# Shaping a minibinder against a type 1 pili tip component

The target is a type 1 pili tip component from Oceanospirillaceae, or possibly one domain of it. The site combines a helical surface, where charged and hydrophobic side chains mix, with a stretch of strands and loops rich in aspartate and glutamate. The binder is an 86-residue miniprotein with three helices.

Target sequence: MKRLQSLLQEWQNHASQTLDDKEYSVKLSRQDAARINALADLYPKLDSEDIIRELLHIALDEVEASFPYIKGSKVVATDEEGDPIYEDSGLTPRYLQLTREHIKRLKNAANCPEQ

Starting binder: GEEEEEEEEEREELLIKFKASAHLILYNIKNWFEEAKEKGDEKAIKRLEKKLDRFEEEAEEFAEEHGFKRAFRMVKRRVKAIREAQ

Here is the predicted structure of the unmutated complex.
Amino acid sequence: MKRLQSLLQEWQNHASQTLDDKEYSVKLSRQDAARINALADLYPKLDSEDIIRELLHIALDEVEASFPYIKGSKVVATDEEGDPIYEDSGLTPRYLQLTREHIKRLKNAANCPEQ
Amino acid sequence: GEEEEEEEEEREELLIKFKASAHLILYNIKNWFEEAKEKGDEKAIKRLEKKLDRFEEEAEEFAEEHGFKRAFRMVKRRVKAIREAQ
């Protein structure tokens, strides 16, 4: 319950967030569409697109949190006390790098959409 | 226009760096806790508890400064999990 109330406050705060031109067209199961519509009825300041965007943000955060850390052999930094920070040989660094690369691709597509 | 787009890109890059740094630091701290616990090194455990507290505090300040409240919520969950594994 605390997570949902915190989520609803966050949705209101993100209403002015800048959106990319990229759109995905997806068909939803009848149950998921009904669940989204019910939320929009319960919280009339939110439309269905707002609800979908915030639910997607939450789901992506959870996917990111689920990647396991796999200690690598390489020290990539030291902290203030001189303790060595070992690299992550798991999926998180690659996932974040791919995210960075796709942000660049999305920006380039927005700047040159049909030339 | 273009100034706003540049600021958004800088914020996006900074968010990725925040997530990457927090992930890496927290899992290294978790591994050090596991090692200290296996050795029964109570002094190391106490030192690591303070290190975790300082990290959480610094991450919170950074997240508030840059508006990364959602990302910090994930950091906070991971910190809590490490603490409870003691």

Every structure and outcome here comes from computation, not measurement. Each variant makes one or more swaps in the binder and is compared with the working design, the best one so far.

## 1. p.Tyr27Leu and p.Lys69Asn

The p.Tyr27Leu and p.Lys69Asn variant is predicted to lose affinity. On binder helix 1, leucine rests against the target's Tyr69, as tyrosine did. On helix 3, asparagine gives up lysine's faint contact with target Glu10 and Asn13. Binder Glu35 even gains a salt bridge to target Lys71, so the contacts leave the loss largely unexplained. The starting binder remains the working design.

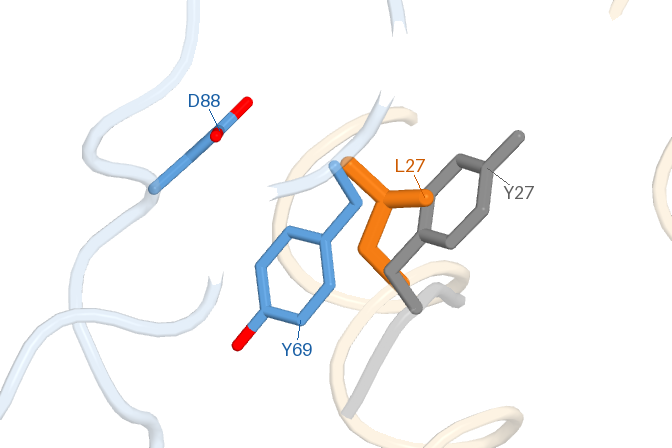
The p.Tyr27Leu swap near target Tyr69 and Asp88, with the old side chain gray, the new one orange and target residues blue. Here and below, any dashes link polar atoms that lie close in one sampled model; only those that persist from model to model count as bonds in the text.

## 2. p.Met74Val

Think of p.Met74Val as a predicted downgrade to binding. Both side chains lean on the target's Asp61 from helix 3, so the contacts offer no explanation. Valine is shorter and less comfortable in a helix, which may matter. Methionine stays.

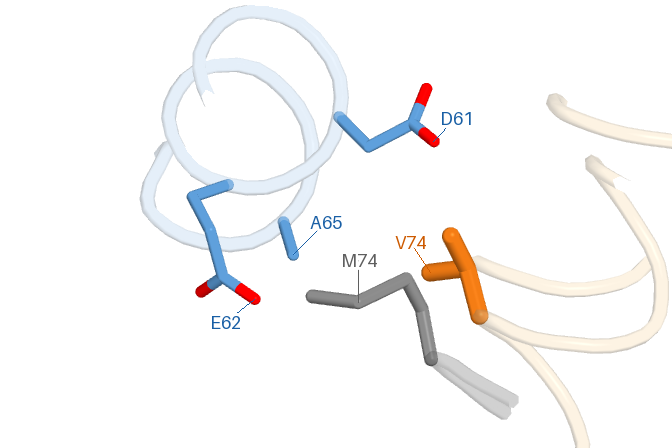
The p.Met74Val swap beside target Asp61, Glu62 and Ala65.

## 3. p.Lys51Tyr

Provided p.Lys51Tyr is present, the binder's hold is expected to loosen sharply. Lys51, on helix 2, forms salt bridges with the target's Asp79, Glu81 and Asp83. With tyrosine, the complex cannot be modelled with confidence. A neutral ring presumably cannot replace a positive charge among these carboxylates, and the swap is dropped.

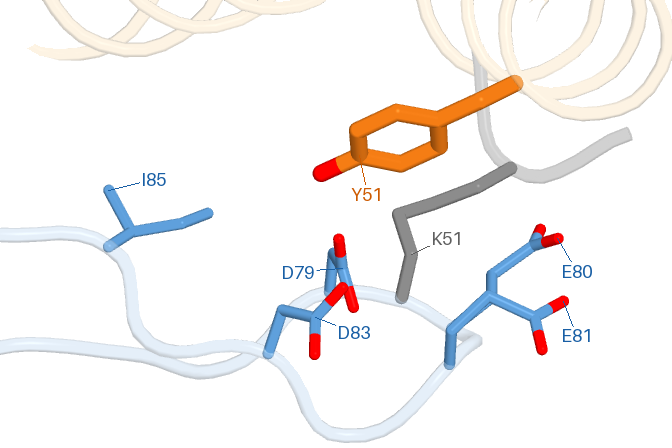
The p.Lys51Tyr swap among target Asp79, Glu80, Glu81, Asp83 and Ile85.

## 4. p.Ala20Gln and p.His23Lys

The way I see it, p.Ala20Gln with p.His23Lys is a predicted gain for binding. Both sit on helix 1. Glutamine lies against the target's Leu96, which alanine only grazed. His23 hydrogen-bonded to target Asp88 and touched Thr92; lysine instead hydrogen-bonds to Thr92 and to the backbone of target Glu64 and Phe67. Binder Leu24 also picks up target Tyr69.

Lysine's long reach and amino tip plausibly suit those backbone oxygens, though neither swap can claim the gain alone. Both enter the working design.

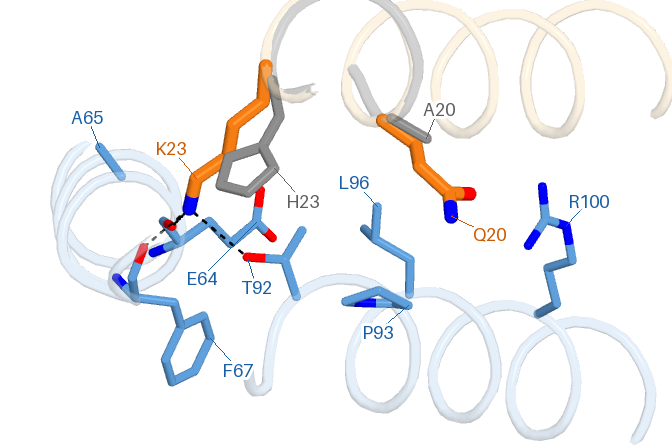
The p.His23Lys and p.Ala20Gln swaps near target Glu64, Phe67, Thr92 and Leu96.

## 5. p.Glu9Phe, p.Lys17Arg, p.Arg54Ala and p.Arg78Lys

The variant with p.Glu9Phe, p.Lys17Arg, p.Arg54Ala and p.Arg78Lys is predicted to keep about the same affinity. Phe9, on helix 1, extends glutamate's contact with target Lys107 to Ile103 and Lys104, while Ala54, on helix 2, forfeits a salt bridge to target Glu81. Positions 17 and 78 are marginal before and after, and binder Arg70 loses its hydrogen bond to target His57. Gains and losses may cancel, and nothing is kept.

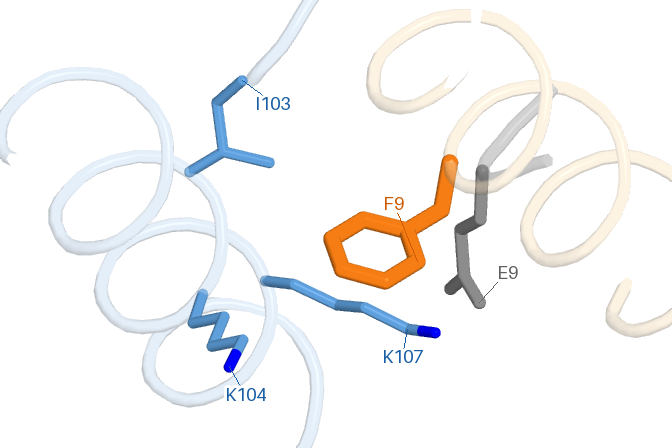
The p.Glu9Phe swap beside target Ile103, Lys104 and Lys107.

## 6. p.Lys19Tyr and p.Leu24Arg

Think of p.Lys19Tyr with p.Leu24Arg as a major downgrade to predicted binding. On helix 1, Lys19 pairs with the target's Glu64, and Leu24 nestles among target Tyr69, Ile85, Glu87 and Asp88. The variant has no reliable placement. Losing the salt bridge or pushing a charge against the hydrophobic Tyr69 and Ile85 could be responsible. Both swaps are dropped.

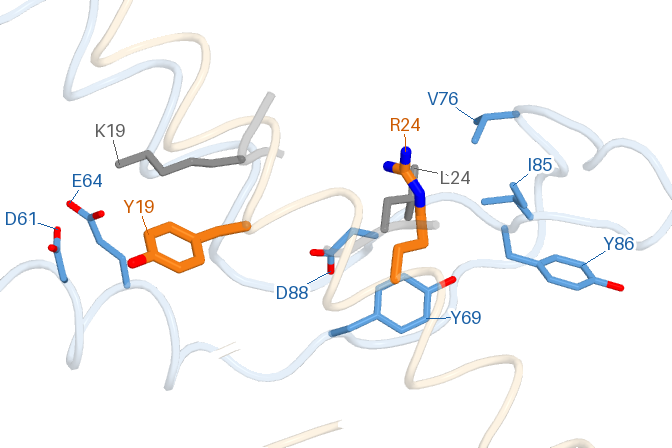
The p.Leu24Arg and p.Lys19Tyr swaps near target Glu64, Tyr69, Ile85 and Asp88.

## 7. p.Asn31Trp

With p.Asn31Trp present, the modelled hold loosens. Asn31, on helix 1, only skims the target's Tyr69 and Lys71. Tryptophan settles against Lys71, but the binder's neighbouring Trp32 loses target Asp83, suggesting that the added bulk disturbs the local fit. Asparagine stays.

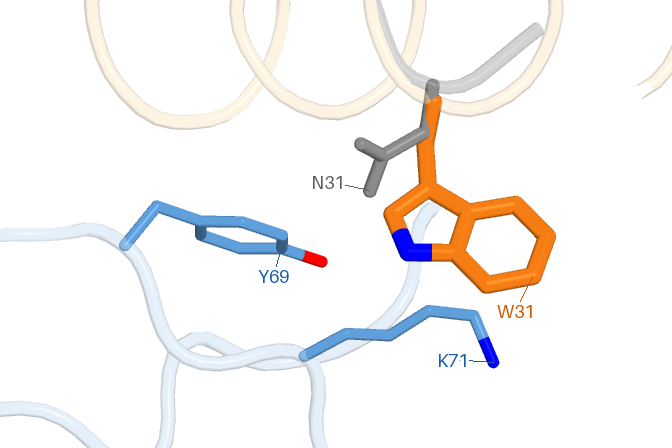
The p.Asn31Trp swap beside target Tyr69 and Lys71.

## 8. p.Ile16Glu

I read p.Ile16Glu as a predicted loss for binding. Ile16, on helix 1, lies against the target's Leu96 and Arg100. Glutamate hardly reaches Leu96, and binder Glu13 loses its salt bridge and packing with Arg100. Despite the nearby arginine, this spot seems to favor hydrophobic contact over a negative charge. Isoleucine stays.

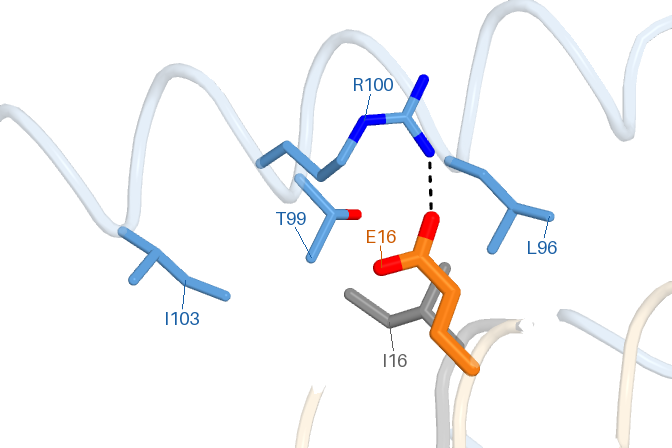
The p.Ile16Glu swap facing target Leu96, Thr99, Arg100 and Ile103.

## 9. p.Glu9Asp

The p.Glu9Asp variant is expected to match the working design's affinity. Aspartate keeps the contact with the target's Lys107 and forms a salt bridge to it. An exposed ion pair competes with water, which may be why it adds nothing evident. Glutamate stays.

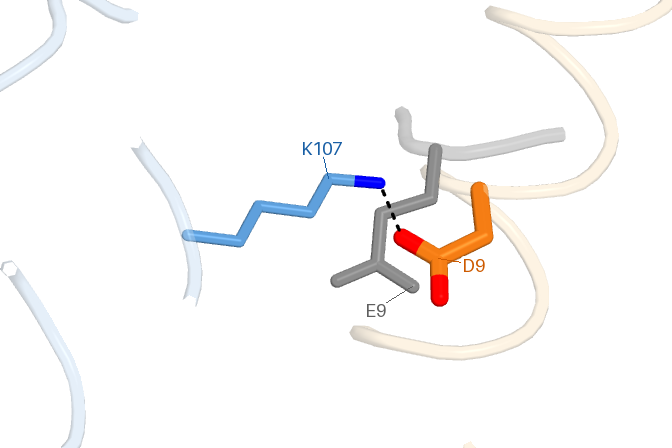
The p.Glu9Asp swap beside target Lys107.

## 10. p.Glu9Trp and p.Arg70Lys

Think of p.Glu9Trp with p.Arg70Lys as a steep predicted downgrade. Trp9 covers the target's Ile103, Lys104 and Lys107, as phenylalanine did. On helix 3, Arg70 had a salt bridge to target Glu54, hydrogen bonds to His14 and His57, and packing against His57 and Asp61. Lysine merely brushes target Gln17, and binder Met74 loses Asp61 too.

Arginine's broad, hydrogen-bonding tip looks like the costlier loss, although the swaps are not separated. Neither is kept.

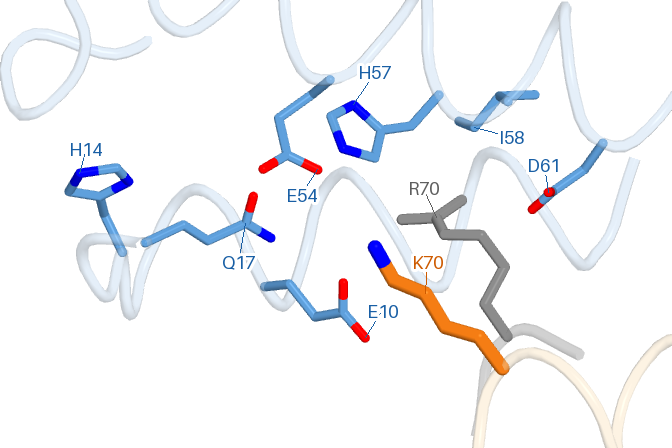
The p.Arg70Lys swap near target His14, Gln17, Glu54, His57 and Asp61.

## 11. p.Asn28Leu

Provided p.Asn28Leu is present, the predicted hold weakens greatly. From helix 1, Asn28 hydrogen-bonds to the target's Tyr69 and the backbone of Tyr86 while resting on Ile85. With leucine, no dependable arrangement emerges. It is similar in size but its side chain cannot hydrogen-bond, so the amide is probably what matters. Asparagine stays.

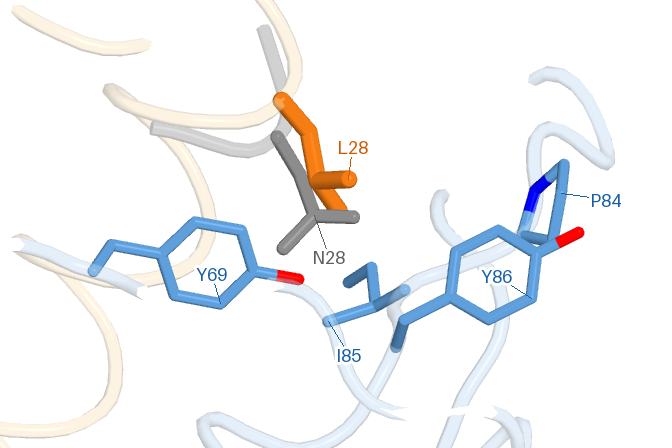
The p.Asn28Leu swap among target Tyr69, Pro84, Ile85 and Tyr86.

## 12. p.Ile16Phe, p.Lys23Ile, p.Leu24Ile and p.Lys51Ile

As I see it, combining p.Ile16Phe, p.Lys23Ile, p.Leu24Ile and p.Lys51Ile is a heavy loss for predicted binding. The binder's placement becomes uncertain. Isoleucine can supply neither Lys23's hydrogen bonds nor Lys51's salt bridges, and the other swaps reshape side chains that face target Leu96 and Ile85. The blame cannot be divided, and all are dropped.

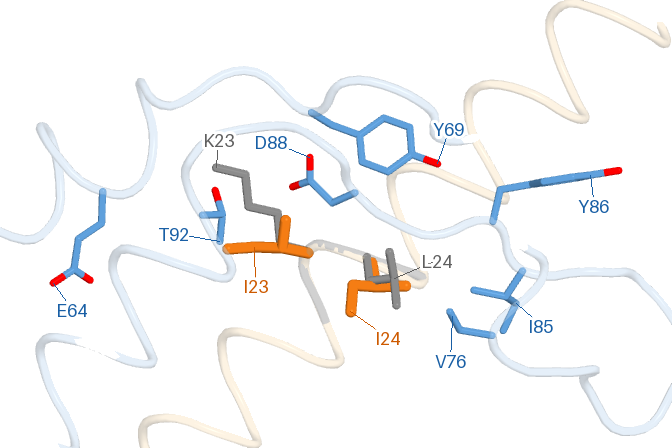
The p.Leu24Ile and p.Lys23Ile swaps, laid onto the earlier design's pose, near target Glu64, Tyr69, Ile85 and Thr92.

## 13. p.Glu64Arg

The p.Glu64Arg variant is predicted to leave affinity about where it is. This binder position, on helix 2, makes no lasting contact with the target as either residue, which probably explains why reversing its charge matters so little. The swap is not kept.

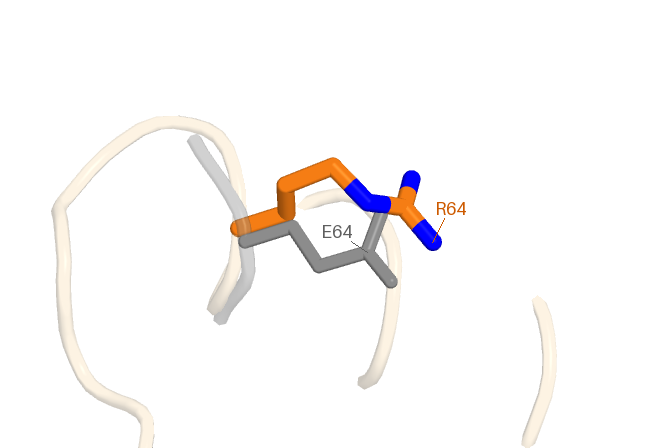
The p.Glu64Arg swap, with no target residue close enough to be drawn.

## 14. p.Arg73Lys

Think of p.Arg73Lys as neutral for predicted binding. Arg73, on helix 3, forms a salt bridge with the target's Glu10, which lysine scarcely reaches. That pairing appears dispensable, at least while the positive charge remains. Arginine stays.

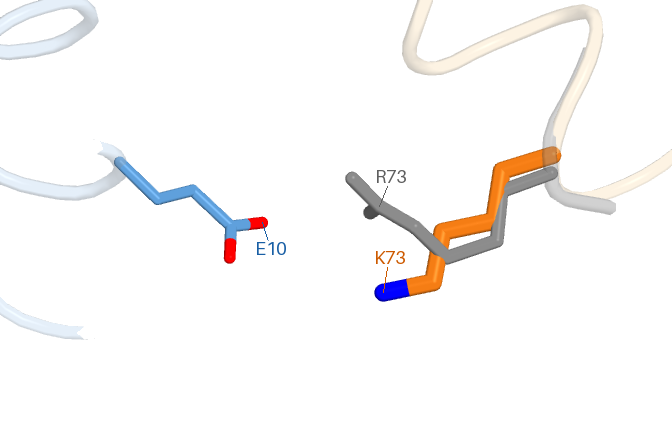
The p.Arg73Lys swap beside target Glu10.

## 15. p.Glu12Tyr, p.Glu13Ala, p.Ile16Glu and p.Arg70Val

With p.Glu12Tyr, p.Glu13Ala, p.Ile16Glu and p.Arg70Val present, the hold is expected to loosen dramatically. On helix 1, the first two swaps remove salt bridges to the target's Lys107 and Arg100. Glu16 leaves Leu96 and Arg100 and sits unfavorably near target Glu64. Val70 replaces arginine's network with packing against target Glu10.

New contacts elsewhere, including binder Lys19 with target Asp61, hint at a shifted binder but do not compensate. Nothing is kept.

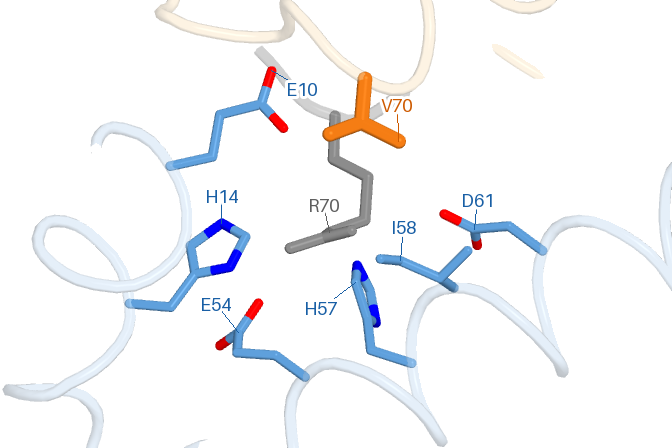
The p.Arg70Val swap near target Glu10, His14, Glu54, His57 and Asp61.

## 16. p.Gln20Glu, p.Lys23Asn, p.Asn31Glu and p.Arg70Tyr

To my eye, the set of p.Gln20Glu, p.Lys23Asn, p.Asn31Glu and p.Arg70Tyr is a large predicted loss. Glu20 adds a salt bridge to the target's Arg100, and Glu31 leans on target Tyr69, which binder Leu24 loses. The shorter Asn23 touches target Thr92 without lysine's hydrogen bonds. Tyr70 hydrogen-bonds to target Glu54 and stays against His57, but has no charge for a salt bridge. The losses at 23 and 70 plausibly outweigh the additions, and the set is dropped.

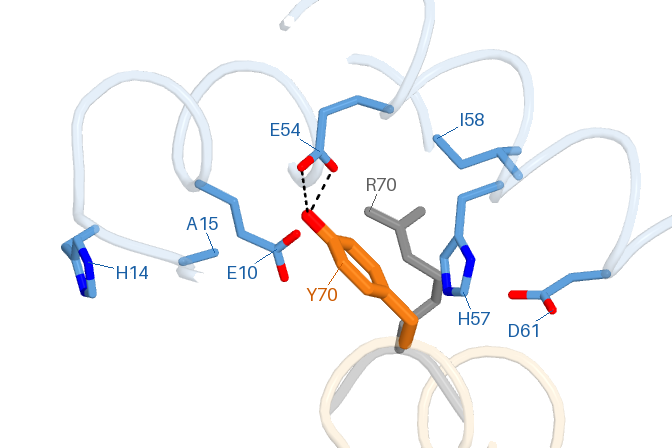
The p.Arg70Tyr swap near target His14, Glu54, His57 and Asp61.

## 17. p.Trp32Met

The p.Trp32Met variant is predicted to gain affinity. Trp32, on helix 1, lies across the target's Asp83, Pro84 and Ile85, whereas methionine retains only Asp83. The contacts do not explain the gain, though a slimmer, flexible side chain may fit more easily against this strand. Met32 joins the working design.

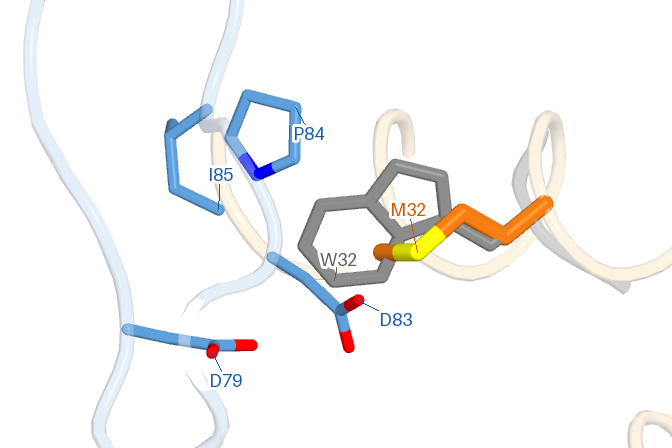
The p.Trp32Met swap beside target Asp79, Asp83, Pro84 and Ile85.

## 18. p.Tyr27Asn, p.Asn28Tyr, p.Arg47Ile and p.Lys51Glu

Think of p.Tyr27Asn, p.Asn28Tyr, p.Arg47Ile and p.Lys51Glu together as a severe predicted downgrade. No trustworthy complex results. The helix 1 swaps remove a ring and an amide that met the target's Tyr69. On helix 2, Ile47 cannot keep arginine's salt bridges to target Glu81 and Asp83, and Glu51 would bring a negative charge to that acidic patch. Earlier single swaps make positions 28 and 51 likely culprits. None is kept.

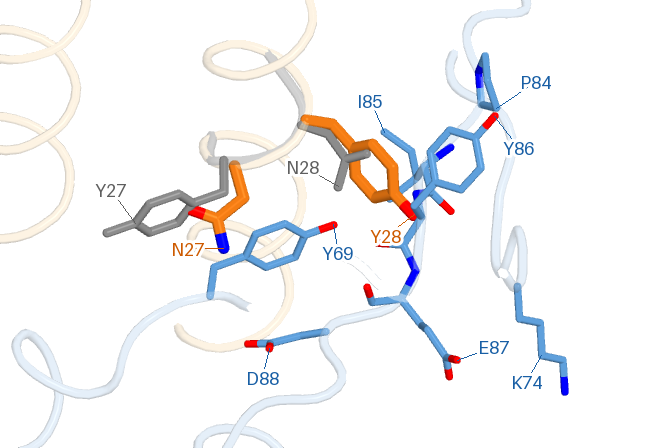
The p.Asn28Tyr and p.Tyr27Asn swaps, laid onto the earlier design's pose, near target Tyr69, Ile85 and Tyr86.

## 19. p.Glu8Arg, p.Lys17Asp, p.Tyr27Gly and p.Val79Ala

Provided p.Glu8Arg, p.Lys17Asp, p.Tyr27Gly and p.Val79Ala are present, the predicted hold tightens. Two charge reversals on helix 1 turn marginal positions into salt bridges: Arg8 with the target's Asp20, and Asp17 with its Arg100. Gly27 all but leaves target Tyr69, so that ring is apparently not essential. Position 79, on helix 3, stays out of contact.

Binder Glu35 also pairs with target Lys71, and Arg78 hydrogen-bonds to the backbone of target Ala65. Binder Glu12, Leu24 and Arg70 lose target Lys107, Asp88 and His14, respectively. Better charge matching may drive the gain, but no swap is isolated. All four are carried forward.

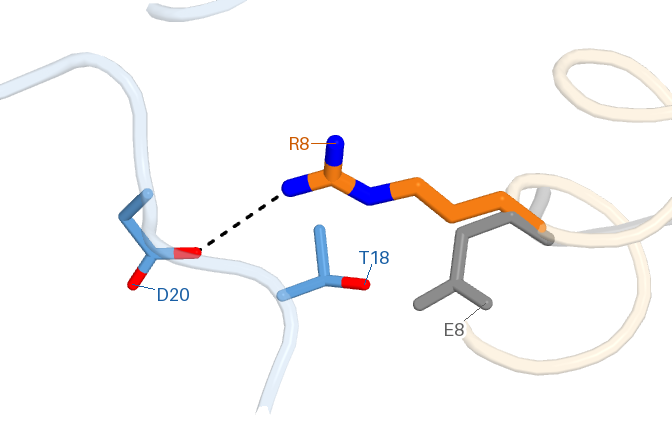
The p.Glu8Arg swap beside target Thr18 and Asp20.

## What the target wants

Variant 19 is the best design overall, carrying the swaps from variants 4, 17 and 19. It is predicted to bind far better than the starting binder, with a confidently modelled interface.

Final binder: GEEEEEEREEREELLIDFKQSAKLILGNIKNMFEEAKEKGDEKAIKRLEKKLDRFEEEAEEFAEEHGFKRAFRMVKRRAKAIREAQ

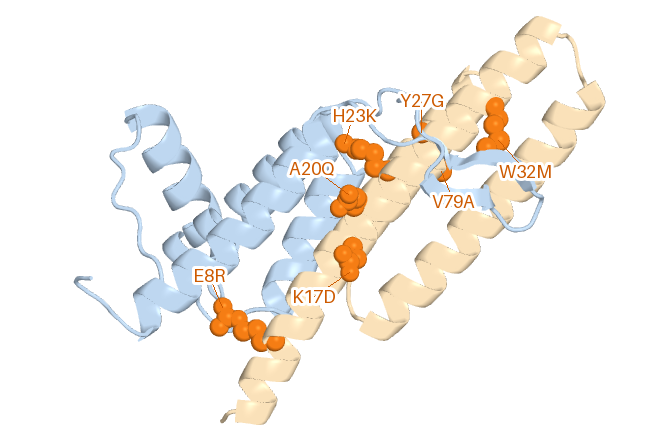
The whole final complex, with the target pale blue, the binder pale orange and side chains that differ from the start as orange spheres.

The predictions favor lysine at binder position 51, facing the target's Asp79, Glu81 and Asp83, and asparagine at 28, hydrogen-bonding to target Tyr69 and the Tyr86 backbone. Single swaps support both. Evidence from combined swaps also favors a long hydrogen-bond donor such as lysine at 23, and arginine at 70 against target Glu54 and His57.

For packing, they favor isoleucine at 16 and glutamine at 20 by target Leu96, leucine at 24 by target Tyr69 and Ile85, and methionine at 32 and 74. Around these, the best design matches charges, with acids at 13 and 17 facing target Arg100 and bases at 8, 19 and 47 facing target carboxylates. Binder positions 9, 64 and 73 look more forgiving.

The predictions argue against removing the positive charge at 51, replacing the hydrogen bonds at 28 with hydrophobic bulk, or putting an acid at 16. Nor do they reward size for its own sake: tryptophan fares worse than asparagine at 31 and worse than methionine at 32, despite touching more of the target.